A surface that mixes oily side chains with charged ones poses an awkward problem, because a binder cannot cover the first without displacing water from the second. The site studied here, formed from helices and loops of the transcriptional regulatory protein PdtaR of Candidatus Aminicenantes bacterium ADurb.Bin147, was such a surface. Every structure and outcome below was computed, and no affinity was measured.

The target, which may be one domain of the protein, was: MTEAAGRPLILIVEDEIIIAMEIQVRLESAGFAVCGLASSGEKAITLAREKNPDLVLMDITLKGPLDGLETAGRIQAEKSIPVIFLSATDDEAVLRRIREARLGLSLAKPFKEADLIAAVRVSLGL

The starting design, a 73-residue minibinder, was: DPYSRIRREDLEKLFDKLREAIKRGAPDEELERVYRETADEIVKYAPNPEALRRFFDKNAPFQIENMKEWANQ

This design had no reliably predicted position on the target. Each mutation was made in the best design so far and compared with it.

## Design 1: Leu11Tyr

Leu11Tyr, in the binder's first helix, was expected to lower affinity for the target. It replaced a branched hydrocarbon with a larger aromatic ring bearing a hydroxyl. Neither version docked convincingly, so no contact could explain the loss, and Leu11 stayed.

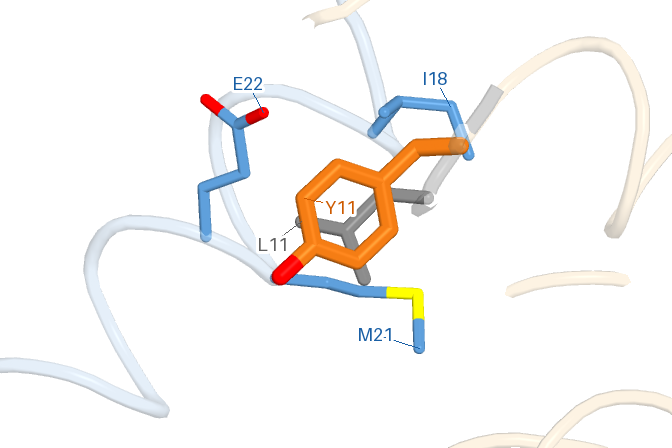
Leu11Tyr is shown with target Ile18, Met21 and Glu22; in the close-ups the old side chain is gray, the new one orange and the target's residues blue. Here and below, any dashes link polar atoms that lie close in one sampled model; a bond that most other predictions lack is treated as absent in the text.

## Design 2: Glu69Val

With Glu69Val engineered into its third helix, the binder was predicted to be a looser partner. A negative charge gave way to a small nonpolar group, but the complex remained too uncertain to show why this mattered. Glu69 was retained.

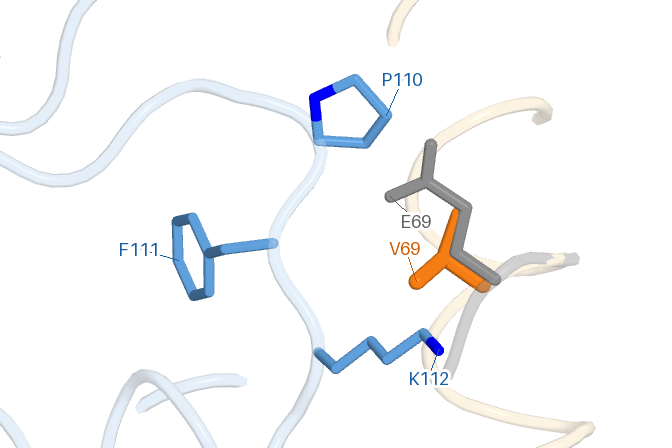
Glu69Val is shown with target Pro110, Phe111 and Lys112, with the old binder superposed on the new pose.

## Design 3: Glu69Phe

The Glu69Phe variant was computed to bind more weakly than the best design so far. Phenylalanine offered more nonpolar surface than valine, yet gave no dependable binding mode either, and it was discarded.

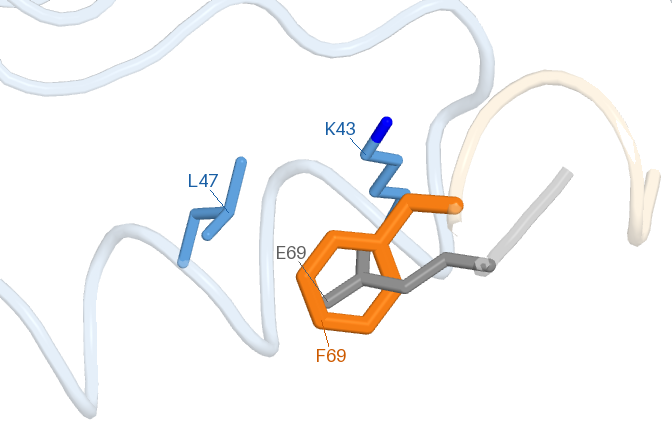
Glu69Phe is shown with target Lys43 and Leu47, with the old binder superposed on the new pose.

## Design 4: Tyr3Ser

The Tyr3Ser change seemed to do little to predicted binding. It removed a ring from the binder's N-terminal loop, but with the placement unresolved before and after, this said little about the ring's value. Tyr3 remained.

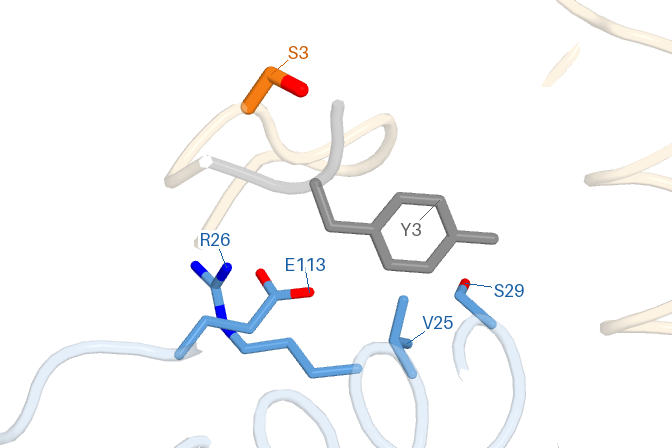
Tyr3Ser is shown with target Val25, Arg26, Ser29 and Glu113.

## Design 5: Lys58Glu

Lys58Glu was expected to leave affinity about where it was. Reversing this charge on the binder's third helix did not settle its position on the target, and the mutation was not kept.

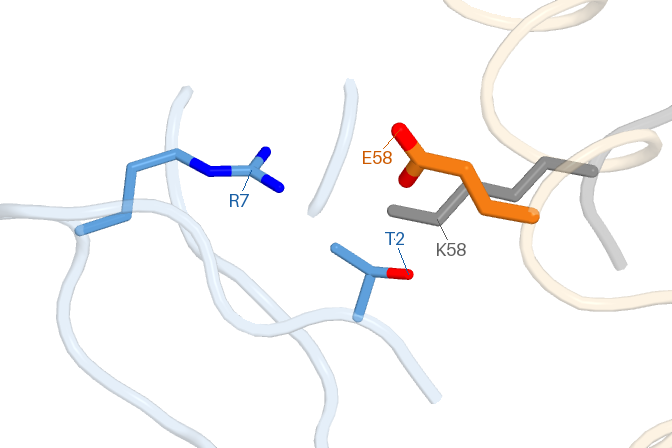
Lys58Glu is shown with target Thr2 and Arg7.

## Design 6: Leu11Trp

Given Leu11Trp, the binder was modelled as an essentially unchanged partner, still without a credible docking. Tryptophan is larger than the tyrosine that had fared worse here, so bulk alone could not account for the earlier result. Leu11 again stayed.

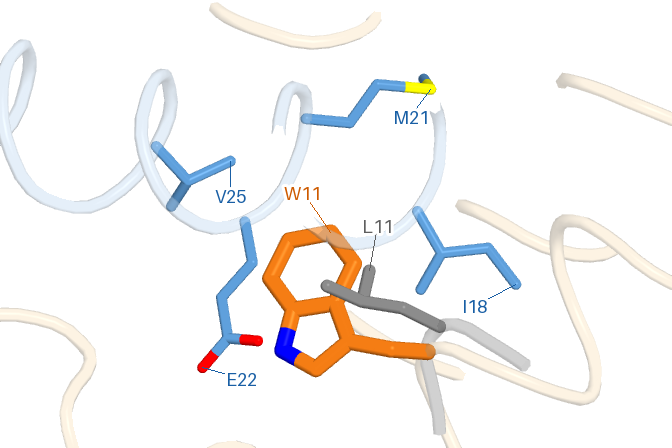
Leu11Trp is shown with target Ile18, Met21, Glu22 and Val25.

## Design 7: Glu69Trp

For the Glu69Trp variant, predicted binding was weaker than that of the best design so far, and the mutation was dropped. Nonpolar replacements of very different sizes had now lost to glutamate. This suggested that its charge or polarity was useful, although there were no trustworthy contacts to confirm it.

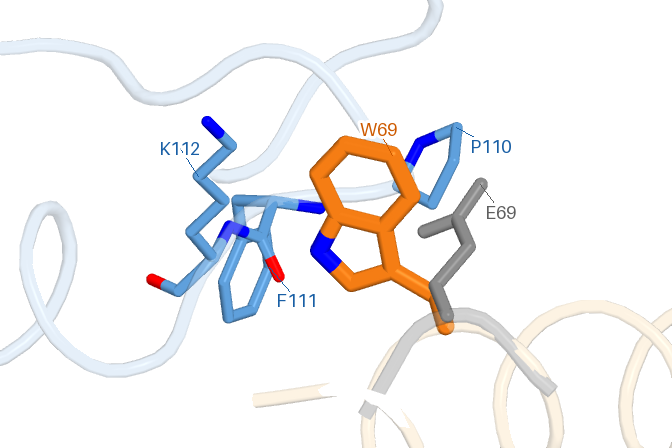
Glu69Trp is shown with target Pro110, Phe111 and Lys112, with the old binder superposed on the new pose.

## Design 8: Gln73Asn

The Gln73Asn change appeared to make no real difference to modelled binding. It shortened the binder's C-terminal side chain while preserving the amide. The complex remained ill defined, and Gln73 was left in place.

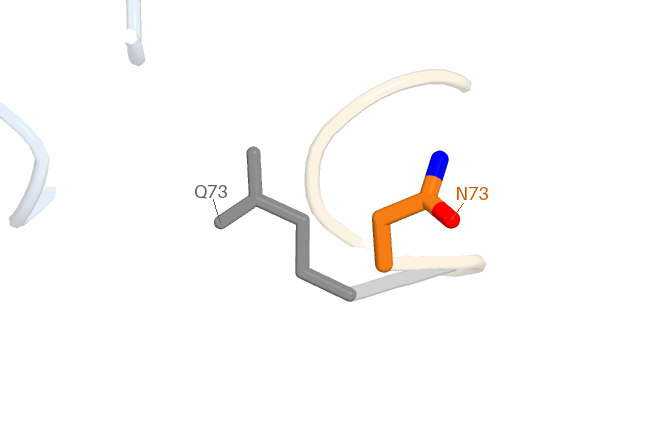
Gln73Asn is shown with the old binder superposed on the new pose, and no target residue is close enough to be drawn.

## Design 9: Gln63Trp

Gln63Trp, in the binder's third helix, was expected to raise affinity for the target. With glutamine there had been no reliable interface, whereas tryptophan lay against Met21, Gln24 and Val25 on a target helix and formed a hydrogen bond to Gln24.

An indole suits such a mixed patch, since its broad face can cover methionine and valine while its NH can donate to a neighboring amide. That combination probably gave the binder an anchor. This became the best design so far.

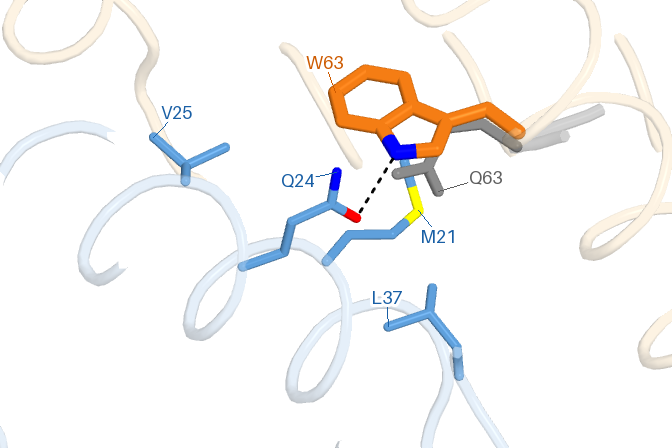
Gln63Trp is shown with target Met21, Gln24, Val25 and Leu37.

## Design 10: Trp70Tyr

With Trp70Tyr introduced near the end of the same helix, the binder was predicted to be a much tighter partner. Tryptophan had hydrogen-bonded to the backbone of target Asp15 and rested against Ile17, Leu37, Ala38 and Ser39. Tyrosine instead bonded to the backbone of Glu14 and Ala38, while its ring met Asp15, Ile17 and Ser39.

Unlike an indole NH, a phenolic hydroxyl can both donate and accept, which may have let it bridge these target loops. The binder also seemed to seat better overall, as its Leu11 gained contact with target Ile18 and its Phe55 with Val25. Tyr70 was carried forward alongside Trp63.

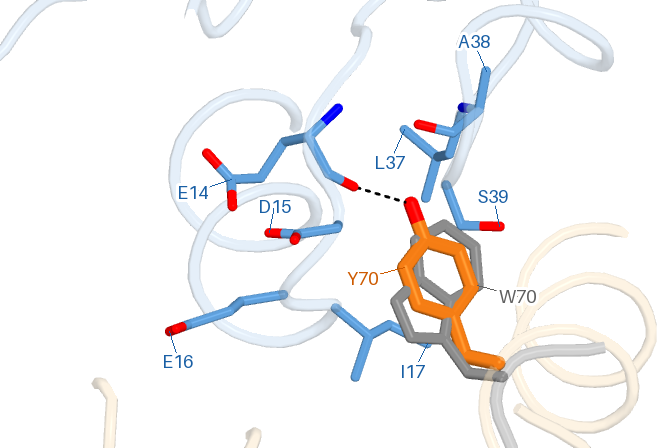
Trp70Tyr is shown with target Glu14, Asp15, Glu16, Ile17, Leu37, Ala38 and Ser39.

## Design 11: Arg8Gln

The Arg8Gln variant had predicted binding on par with the best design so far. Arginine, in the binder's first helix, had leaned on target Ile18 and Glu22 and formed a salt bridge with the latter. Glutamine only grazed them. Exposed ion pairs often contribute little because water competes for both charges, which may explain the tolerance. Arg8 was retained.

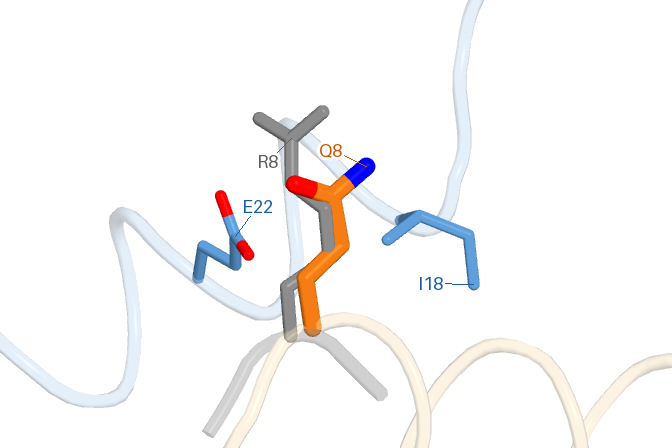
Arg8Gln is shown with target Ile18 and Glu22.

## Design 12: Tyr70Phe

The Tyr70Phe change seemed to hurt predicted binding. Phenylalanine still touched target Asp15, Ile17 and Ser39 and added Glu16 and Leu37, but the hydrogen bonds to the Glu14 and Ala38 backbone disappeared. Since only the hydroxyl had been removed, those bonds appeared to be worth more than the extra packing. Tyr70 stayed.

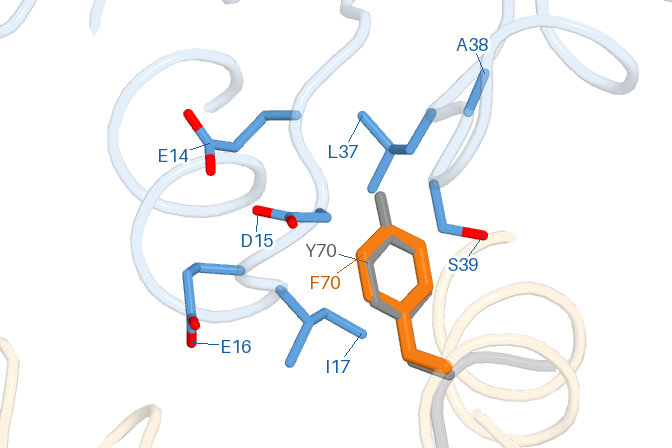
Tyr70Phe is shown with target Glu14, Asp15, Glu16, Ile17, Leu37, Ala38 and Ser39.

## Design 13: Phe62Tyr

Phe62Tyr, in the binder's third helix, was expected to lower affinity sharply. Phenylalanine had nestled against target Gln24, Cys35, Gly36 and Leu37. Tyrosine stayed against Gly36 and Leu37 and hydrogen-bonded to their backbone, but lost Gln24 and Cys35. Farther along the helix, binder Tyr70 lost its bond to the Ala38 backbone.

Accommodating the hydroxyl probably displaced the ring and disturbed the seating of the helix. New hydrogen bonds were evidently no guarantee of a better fit, and Phe62 was kept.

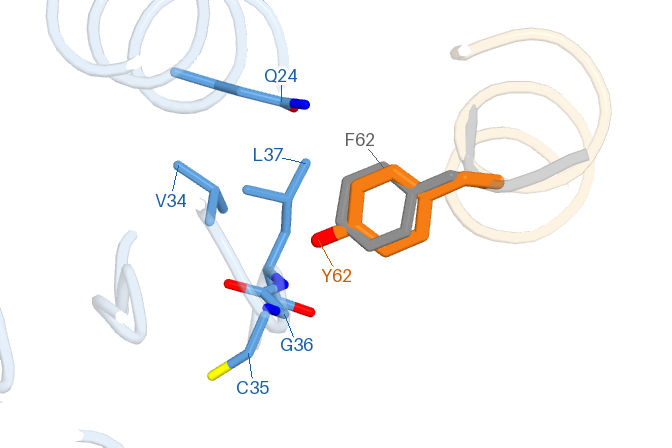
Phe62Tyr is shown with target Gln24, Val34, Cys35, Gly36 and Leu37.

## Design 14: Ser4Ala

With Ser4Ala in its N-terminal loop, the binder was computed to be much the same partner as before. Both residues merely brushed target Ser29, so the serine hydroxyl probably contributed little. Binder Glu69 also lost its packing against target Lys43, at no evident cost. The mutation was not adopted.

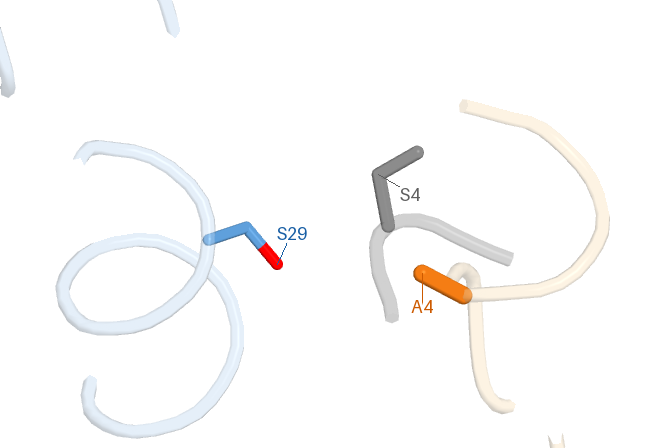
Ser4Ala is shown with target Ser29.

## Design 15: Phe55Tyr

The Phe55Tyr variant was predicted to bind more strongly than the best design so far. Phenylalanine, in the binder's third helix, had touched only target Val25. Tyrosine preserved that contact, extended its packing to Glu28 and hydrogen-bonded to it.

A carboxylate is a good acceptor for a phenolic hydroxyl. In contrast to position 62, the hydroxyl here seemed to find a partner without costing the ring its existing contact. Tyr55 joined Trp63 and Tyr70 in the best design so far.

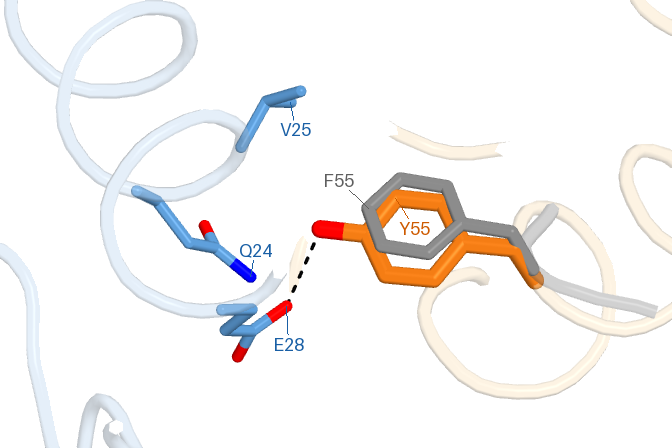
Phe55Tyr is shown with target Gln24, Val25 and Glu28.

## Design 16: Tyr70Phe with Tyr55 present

The Tyr70Phe change again seemed to hurt modelled binding. The ring kept its contacts with target Asp15, Glu16, Ile17 and Ser39 and picked up Leu37, but forfeited the backbone hydrogen bonds to Glu14 and Ala38. The gain at position 55 had apparently not made this hydroxyl dispensable, and Tyr70 remained.

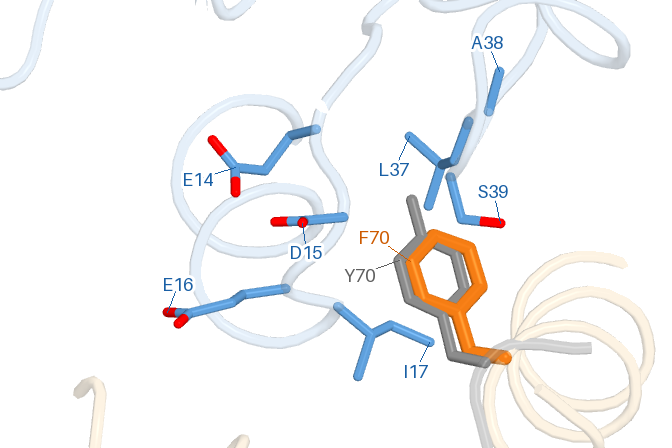
Tyr70Phe, in the binder carrying Tyr55, is shown with target Glu14, Asp15, Glu16, Ile17, Leu37, Ala38 and Ser39.

## Design 17: Tyr70Ile

Tyr70Ile was expected to reduce affinity greatly. Isoleucine lost the backbone hydrogen bonds and the packing against target Asp15 and Glu16, reaching only Ile17 and Ser39. The penalty exceeded that for phenylalanine, suggesting that the ring's reach and flat shape mattered as well as the hydroxyl. The mutation was rejected.

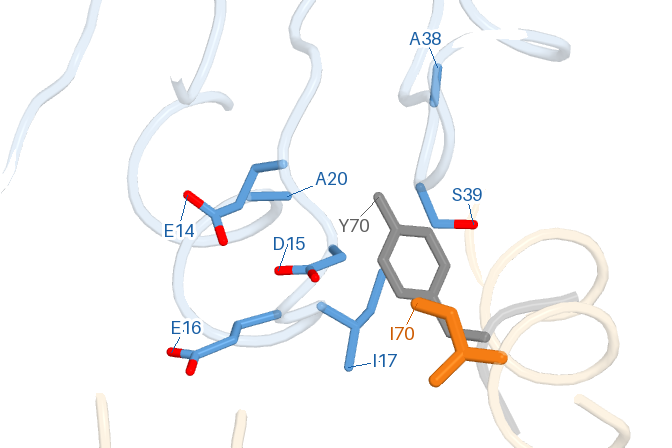
Tyr70Ile is shown with target Glu14, Asp15, Glu16, Ile17, Ala20, Ala38 and Ser39.

## What the target wants from a binder

The best design overall was design 15, which combined Phe55Tyr, Gln63Trp and Trp70Tyr. It had a confidently modelled interface and was predicted to bind far better than the starting design.

Its sequence was: DPYSRIRREDLEKLFDKLREAIKRGAPDEELERVYRETADEIVKYAPNPEALRRYFDKNAPFWIENMKEYANQ

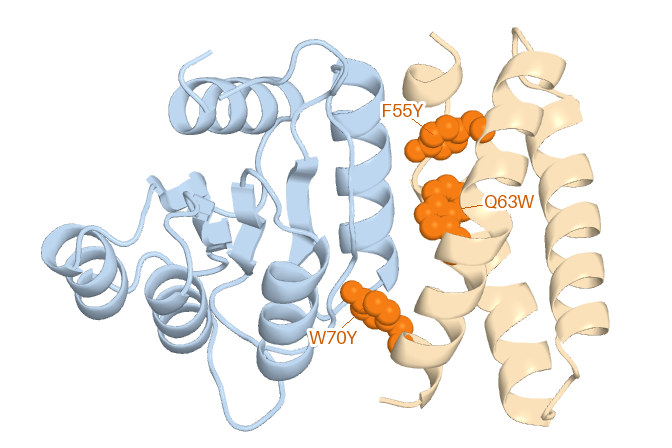
The final complex is shown with the target in pale blue, the binder in pale orange and the side chains that differ from the start as orange spheres.

The predictions favored a row of aromatic residues along the binder's third helix, each matched to its surroundings. Position 63 was best served by tryptophan, covering target Met21 and Val25 while bonding to Gln24. Position 70 called for tyrosine, whose hydroxyl could reach the Glu14 and Ala38 backbone, and position 55 for tyrosine spanning Val25 and Glu28. Position 62 preferred plain phenylalanine against Gln24, Gly36 and Leu37.

Binder Leu11, Phe15 and Met67 supplied further nonpolar cover for target Ile17, Ile18 and Met21, although only Leu11 was varied. Binder Glu69 formed a salt bridge with target Lys43, a possible reason for the preference for glutamate, though its replacements were tried only before a reliable pose existed. The salt bridge from binder Arg8 and the hydroxyl of Ser4 appeared dispensable.

The predictions argued most strongly against a hydroxyl at position 62 and a short aliphatic residue at 70. They also disfavored phenylalanine or tryptophan at 70 and, with less structural support, tyrosine at 11 and nonpolar residues at 69. Across the site, they favored an added hydroxyl where it could reach a partner while the ring stayed well packed.